The surface this nanobody covers on Escherichia coli 2-hydroxy-3-oxopropionate reductase is a largely hydrophobic patch of helix and strand, bordered by loops that carry polar and charged side chains. Every structure and outcome here is a computed prediction, with no experiment behind it.

Target sequence: MKLGFIGLGIMGTPMAINLARADHQLHVTTIGPVADELLSLGAVSVETARQVTDASDIIFIMVPDTPQVEDVLFGENGCTKASLKGKTIVDMSSISPIETKRFARQVNETGRRLSRCASLRR

Starting nanobody: QVQLVESGGGLVQSGDSLRLSCTASGRGILPLGMGWYRQAPGKRRELVADINLVFGIKYADSVKGRFTISRDNTKDTVYLQMNSLKPEDTAVYYCNALIVEDDEDYWGKGTQVTVSS

Predicted complex (target, then binder):
């Protein structure tokens, strides 16, 4: 299973490290530098959300707010600019359920999935 | 579909230990979270312990220091080591898995744990 992680801020970096420690091949992108620990665990840094998406089966998103989630998904180099067939996008950002459902409908029109990880939010 | 197979329940005395295991099976799945819930007679099902590949480990306050959750990702198997068991731990213990592709929780059939005084 190839994994992608978009957004390596204060919350995203430890989450990505957890995935890398679980022996998952990880492609990552963020604004700014990628933590050395993550790279030493074998994570591959790429420049764009599209590149993360192209390299991955499941893509995690952890960014601050709705505008950033929208840009990650639909922006110039966003996830939807990649081939999305058979891939799952998991939005872990703290945005409203209404916005998550709206984005999921837009992504799903191309045969893709956008979901939230709910196990720790219940 | 995804199936969860639990084992390790039984009848023990207060102060004893038990080890529960649960294996998730299915094609093309990522069990992002795996864990244990329990339900005693007349009570609501409650979280005991959860291990999530992204968010890490969580325990109920009532079991911290006595129970340890662990996971073998090569087998998609979660374990619950239950030490210093008390009669209050008597319940049906259910395995739970969150499968990221489905964004759904899956549940095992449960295994009975009974702790006599």
């Amino acid at each position: 299973m190839k994994l992608g992680f978009i957004g390596l801020g204060i919350m995203g970096t430890p989450m990505a490290i957890n995935l890398a420690r679980a022996d998952h091949q990880l492609h990552v992108t963020t604004i700014g530098p990628v933590a050395d620990e993550l790279l030493s665990l074998g994570a591959v840094s790429v420049e764009t959300a599209r590149q993360v998406t192209d390299a991955s089966d499941i893509i995690f998103i952890m960014v601050p707010d709705t505008p950033q989630v929208e840009d990650v998904l639909f922006g110039e180099n966003g996830c939807t600019k990649a081939s999305l067939k058979g891939k799952t996008i998991v939005d872990m950002s703290s945005i409203s359920p209404i916005e998550t459902k709206r984005f999921a409908r837009q992504v799903n029109e191309t045969g893709r999935r956008l979901s939230r990880c709910a196990s720790l939010r219940r | 579909q995804v199936q969860l197979v639990e084992s390790g329940g039984g009848l023990v005395q207060s102060g004893d230990s038990l080890r529960l295991s649960c294996t998730a099976s299915g094609r093309g799945i990522l069990p992002l979270g795996m864990g244990w819930y329990r339900q005693a007679p007349g009570k609501r099902r409650e979280l005991v312990a959860d291990i999530n590949l992204v968010f890490g480990i969580k325990y109920a306050d009532s079991v911290k220091g006595r129970f340890t959750i662990s996971r073998d990702n090569t087998k998609d198997t979660v374990y619950l080591q239950m030490n210093s068991l008390k009669p209050e731990d008597t319940a049906v213990y259910y395995c739970n898995a969150l499968i990221v592709e489905d964004d759904e929780d899956y549940w095992g059939k449960g295994t009975q744990v009974t702790v006599s005084s």

Numbering is sequential along each chain rather than by an antibody scheme. All mutations are in the binder, and each round builds on the best design so far, the current lead.

## Round 1

F55L and G56A alter CDR2, where Phe55 rests on the target's Met15 and Leu120 and Gly56 grazes Asn18. L98Q and D103T alter CDR3, where Leu98 meets target Ser119 and Asp103 brushes Arg113 and Ala118. The predicted result is a regression from the starting design. No reliable pose emerges, so contacts cannot explain it.

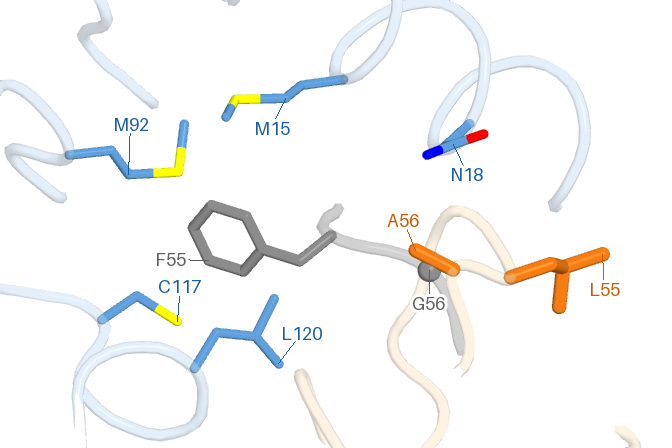
F55L and G56A laid onto the earlier pose near target Met15, Asn18 and Leu120, with old side chains gray, new ones orange and target residues blue. Here and below, any dashes link polar atoms that lie close in one sampled model; the discussion ignores those that don't recur across predictions.

## Round 2

L30F enlarges a CDR1 residue lying against target Ile58. V54I extends one that contacts target Met15, Leu19 and Met92 and makes a backbone hydrogen bond to Asn18. Under these mutations, predicted binding is better, and both are kept.

Phe30 adds the target's Met1, Leu3 and His24, while Ile54 adds Phe60. The larger side chains probably fill hydrophobic space more fully, though their contributions cannot be separated.

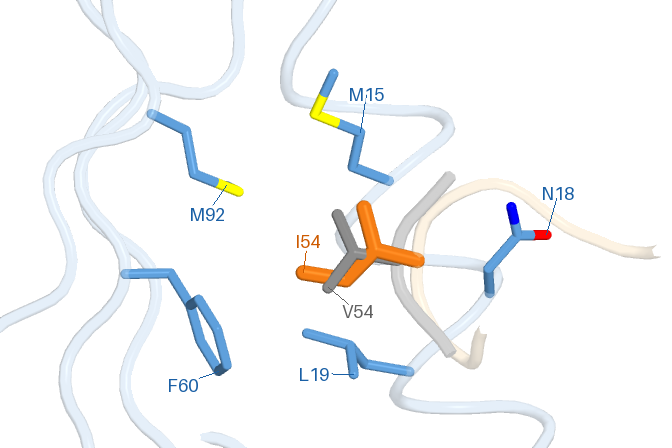
V54I among target Met15, Asn18, Leu19, Phe60 and Met92.

## Round 3

F30W enlarges the new ring, and F55E puts a charge against target Met15 and Leu120. I29M changes a residue grazing target Met1, and N96Y one hydrogen-bonded to Arg122. After these mutations, predicted affinity is far lower.

Trp30 reaches target Phe60, but Met29 and Tyr96 hold no steady contact, and Glu55 only skims Asn18 and Leu120. Lost packing at 55 and the missing bond to Arg122 are plausible costs.

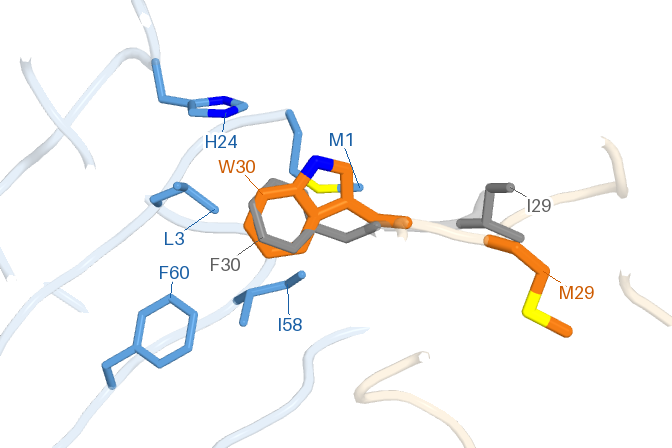
F30W and I29M beside target Met1, Leu3, His24, Ile58 and Phe60.

## Round 4

F30Q replaces the ring beside target Leu3 and Ile58, and L32F enlarges the leucine on Phe60. G56A and K58R change residues lightly touching target Asn18 and Arg122. The prediction is a large regression from the current lead. With no dependable pose, one can only suspect that polar glutamine gives up useful packing.

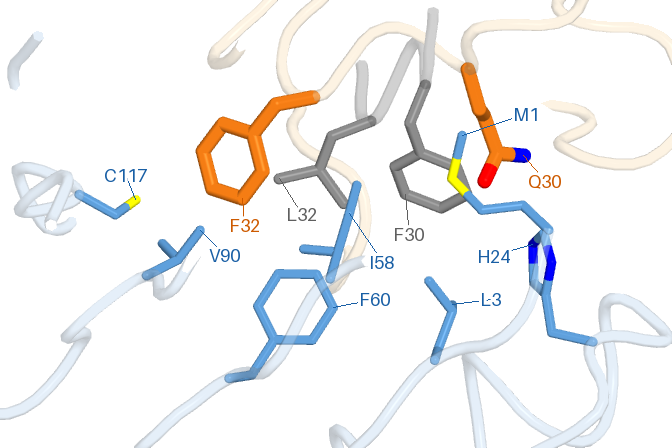
L32F and F30Q near target Leu3, His24, Ile58 and Phe60.

## Round 5

I29P and L32F change CDR1 beside target Met1 and Phe60. F55S removes the ring on target Met15 and Leu120, and L98M replaces the leucine on Ser119. Under this set, modelled binding is far worse. The pose is uncertain, but proline may distort the loop, and serine offers little hydrophobic surface.

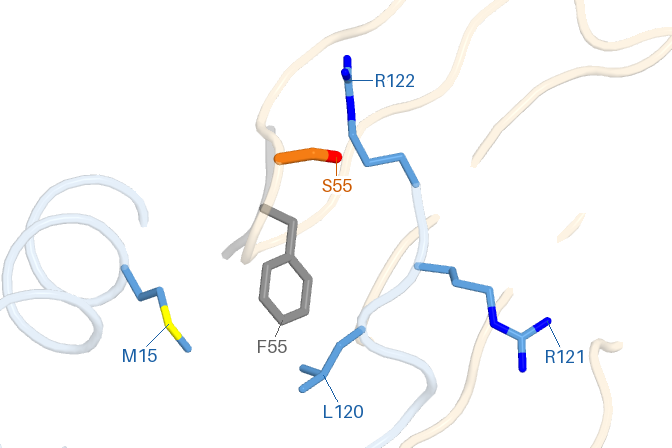
F55S near target Met15, Leu120, Arg121 and Arg122.

## Round 6

L32H and I54R replace residues that both lean on target Phe60, with Ile54 also covering Met15, Leu19 and Met92. After this pair, expected affinity is far lower. No convincing pose appears. Burying polar or charged groups among greasy side chains is costly, which is the likely problem.

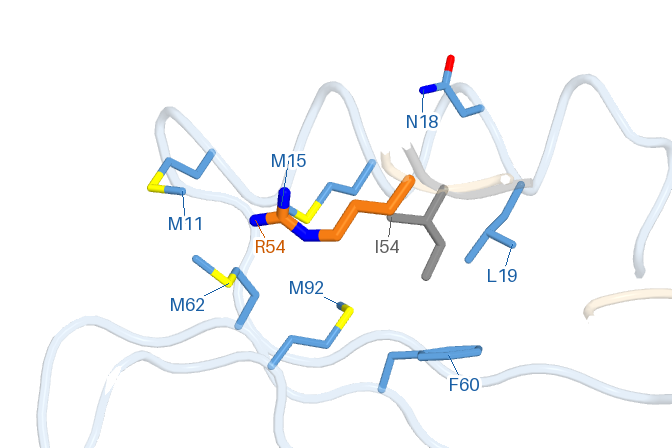
I54R laid onto the earlier pose among target Met15, Leu19, Phe60 and Met92.

## Round 7

E101D shortens a CDR3 residue with a backbone hydrogen bond to target Arg113, and D103Y replaces one brushing Ser115 and Arg116. The computed outcome is a step back from the current lead.

Tyr103 spreads over target Val90 and Ser115 through Ala118, while Asp101 loses the hydrogen bond. The added packing may come at the expense of loop placement.

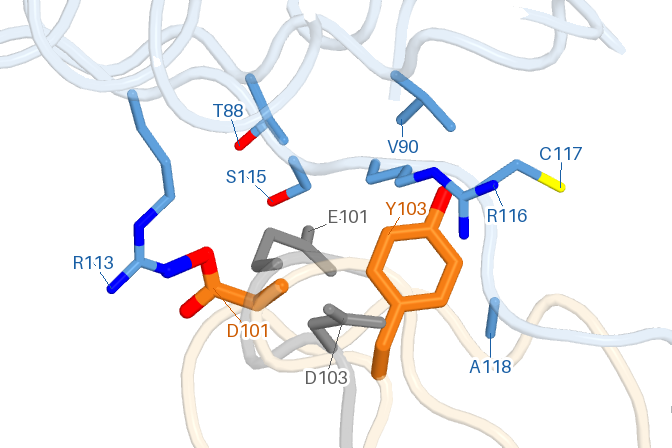
D103Y and E101D near target Val90, Arg113 and Ser115 through Ala118.

## Round 8

D50G removes a salt bridge to target Arg122, and N52M changes a residue with no steady partner. F55Y adds a hydroxyl by target Met15 and Leu120, and L98D a charge by Ser119. Under these mutations, predicted binding is far worse. Without a trustworthy pose, the cause stays open.

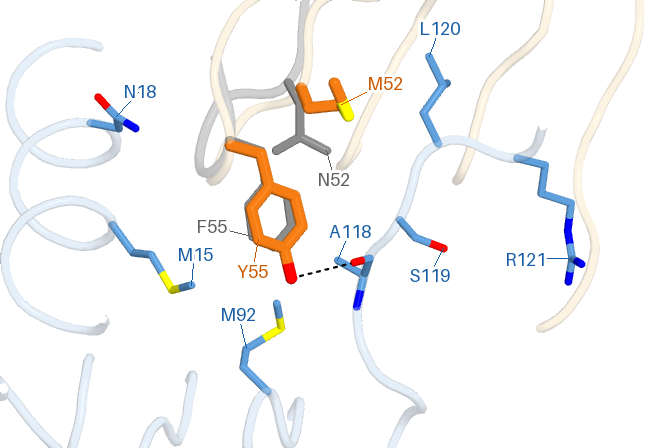
F55Y and N52M near target Met15, Asn18, Met92 and Leu120.

## Round 9

L53T and G56T affect light contacts: both old residues graze target Asn18, and Leu53 also brushes Leu19, Ala22 and His24. Afterward, modelled affinity is far lower.

Thr53 loses His24 and Thr56 has no steady contact, which hardly explains so large a drop. Perhaps the loop needs a backbone shape that glycine adopts easily.

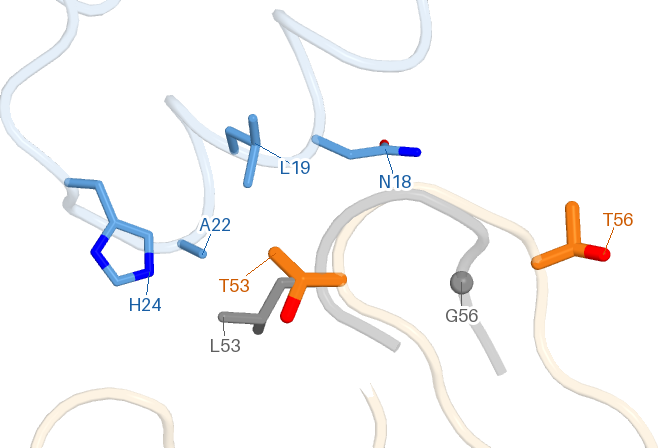
L53T and G56T beside target Asn18, Leu19, Ala22 and His24.

## Round 10

G56A adds a methyl near target Asn18, and L98F enlarges the residue on Ser119. The pair is predicted to fall far behind the current lead, and yields no reliable pose. Every variant replacing Gly56 has lost ground, consistent with a backbone role, although crowding at 98 could also contribute.

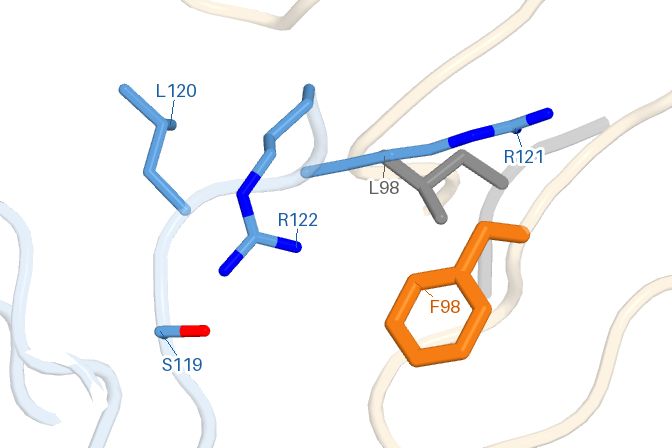
L98F beside target Ser119, Leu120, Arg121 and Arg122.

## Round 11

L53F and I54R change neighbours facing the target helix around Leu19. V100F enlarges the valine on target Ile58, and D105L removes a salt bridge to Arg122. After these mutations, expected affinity is far lower. The pose is unresolved, but arginine at hydrophobic position 54 is again a suspect.

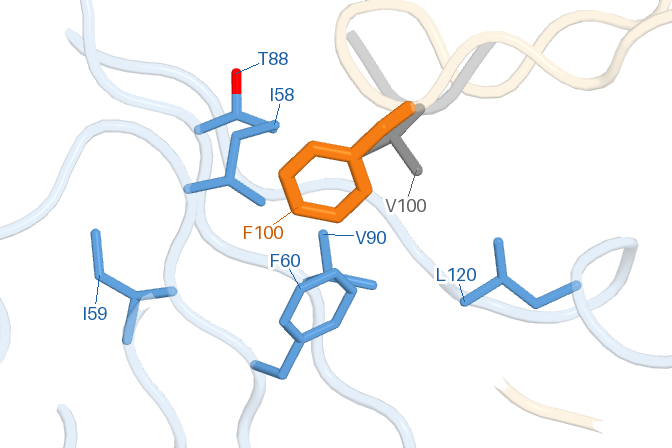
V100F laid onto the earlier pose near target Ile58, Phe60, Thr88 and Val90.

## Round 12

L32I reshapes the side chain on target Phe60, while D50G removes the acid paired with Arg122. The prediction shows essentially no change from the current lead, which stays.

Ile32 contacts target Phe60 and Leu120, and Gly50 has no steady partner. Either the salt bridge matters little or the extra packing offsets its loss.

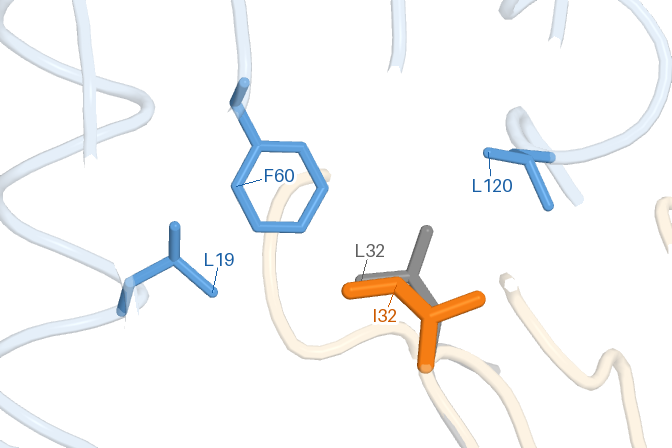
L32I near target Leu19, Phe60 and Leu120.

## Round 13

E101Q and D103A neutralize CDR3 acids. Glu101 has a backbone hydrogen bond to target Arg113, and Asp103 skims Ser115 and Arg116. Under this pair, predicted binding is better, and both carry forward.

Gln101 keeps the bond, and Ala103 only brushes target Ser115 and Leu120. The contacts offer little explanation, but shedding charges that lack salt bridges may make it cheaper to displace water.

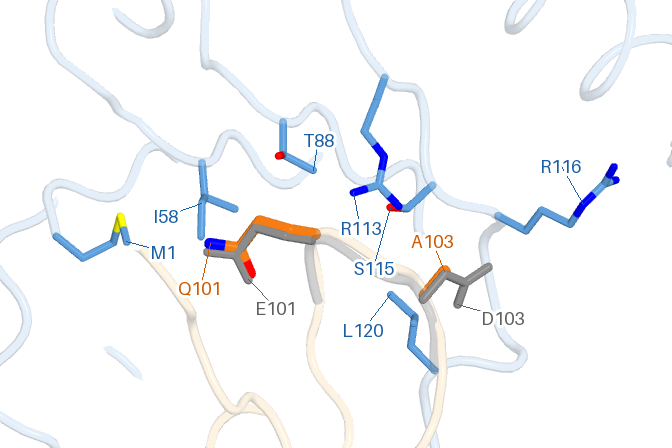
E101Q and D103A near target Arg113, Ser115, Arg116 and Leu120.

## Round 14

I54L rearranges the side chain among target Met15, Leu19, Phe60 and Met92, and F55L removes the ring on Met15. After both, computed affinity is about the same, and neither is kept.

Leu54 preserves the packing and the backbone bond to target Asn18, whereas Leu55 makes only glancing contacts. The ring at 55 seems dispensable in this setting.

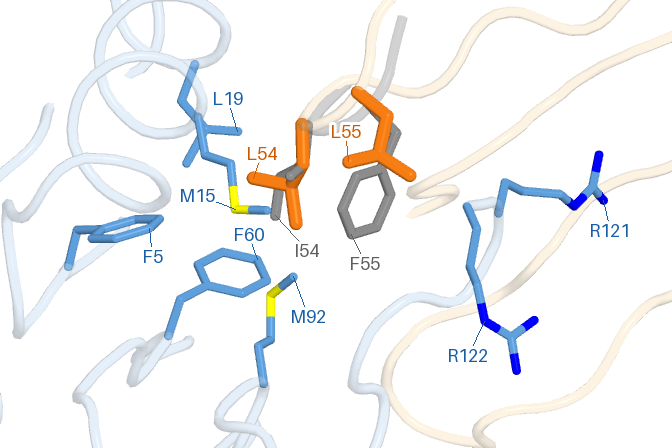
I54L and F55L near target Met15, Leu19, Phe60 and Met92.

## Round 15

G33I changes a residue without steady target contact, and D50E lengthens the acid paired with Arg122. L53E replaces a leucine skimming the target helix and His24, and I54L returns beside Met15 and Phe60. The predicted result is an improvement, and this becomes the current lead.

Glu53 hydrogen-bonds to target His24, and the binder's framework Asn73 now bonds to and rests against that histidine too. Glu50 and Leu54 preserve the earlier contacts, while Ile33 makes no steady ones. The polar network is a plausible source of the gain, though no mutation is isolated.

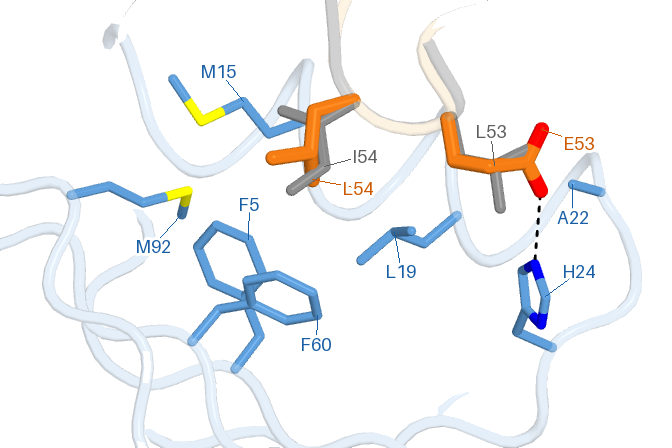
I54L and L53E near target Met15, Leu19, His24 and Phe60.

## Round 16

F30L shrinks the ring on target Met1, Leu3, His24 and Ile58, and E53L removes a hydrogen bond to His24. F55L changes the contact with target Met15, and A103D recharges a position with no steady partner. Under these mutations, modelled binding is far worse.

Leu30 contacts only target Ile58 and Phe60, and Leu53 settles on Leu19 and Phe60. The binder's Leu32 loses Phe60, and Leu54 loses Asn18 and Leu19. Releasing His24 may let the loops slide out of place.

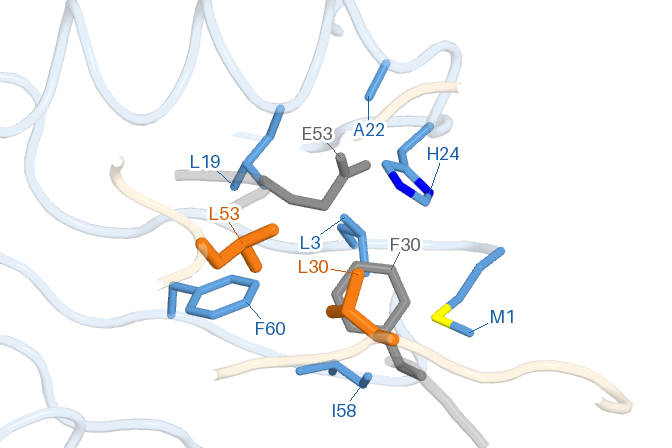
F30L and E53L near target Leu19, His24, Ile58 and Phe60.

## Round 17

L32F enlarges the leucine on target Phe60 and Leu120, and A103F adds a ring where alanine has no steady contact. After this pair, predicted affinity is far lower.

Phe103 lies against target Val90, Ser115, Cys117 and Leu120, but Phe32 loses Phe60 and the binder's Leu98 loses Leu120. The new bulk appears to displace existing packing.

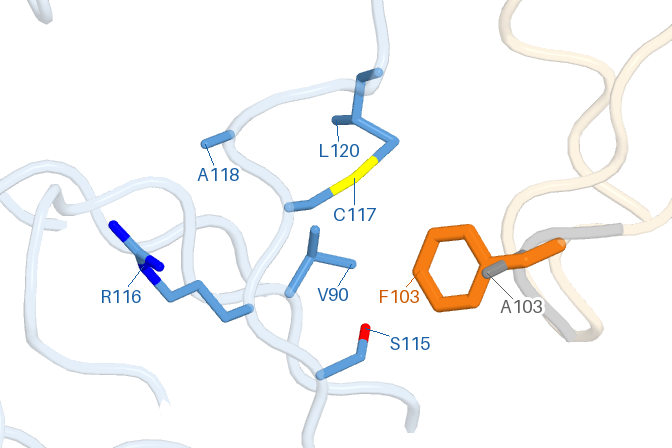
A103F beside target Val90, Ser115, Cys117 and Leu120.

## What this target wants

The best design comes from round 15 and is predicted to bind far better than the start, with a confidently modelled interface. It carries L30F, G33I, D50E, L53E, V54L, E101Q and D103A.

Final nanobody: QVQLVESGGGLVQSGDSLRLSCTASGRGIFPLIMGWYRQAPGKRRELVAEINELFGIKYADSVKGRFTISRDNTKDTVYLQMNSLKPEDTAVYYCNALIVQDAEDYWGKGTQVTVSS

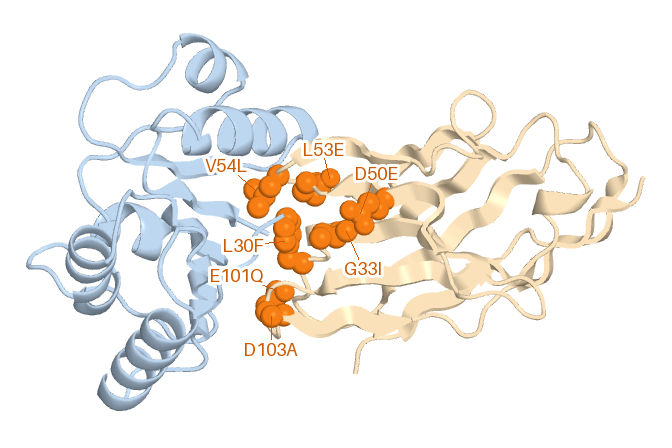
The final complex, with the target pale blue, the binder pale orange and side chains that differ from the start as orange spheres.

The predictions favor a closely fitted hydrophobic centre. That means phenylalanine at binder position 30 against target Met1, Leu3, His24 and Ile58, and leucine or isoleucine at 32 and 54 around target Phe60, with 54 also making a backbone bond to Asn18. The binder's Phe55 covers target Met15, Leu98 covers Leu120, and Val100 covers Ile58 and Val90.

At the rim, they favor hydrogen-bonding partners for target His24, here Glu53 and Asn73, and modest, neutral residues at 101 and 103. An acid at 50 pairs with target Arg122 but may be optional.

The predictions argue against polar or charged residues in the hydrophobic centre, aromatic rings at 32 or 103, and replacing Gly56 or Leu98. These changes always come with other mutations, so each warning is an inference from a recurring pattern.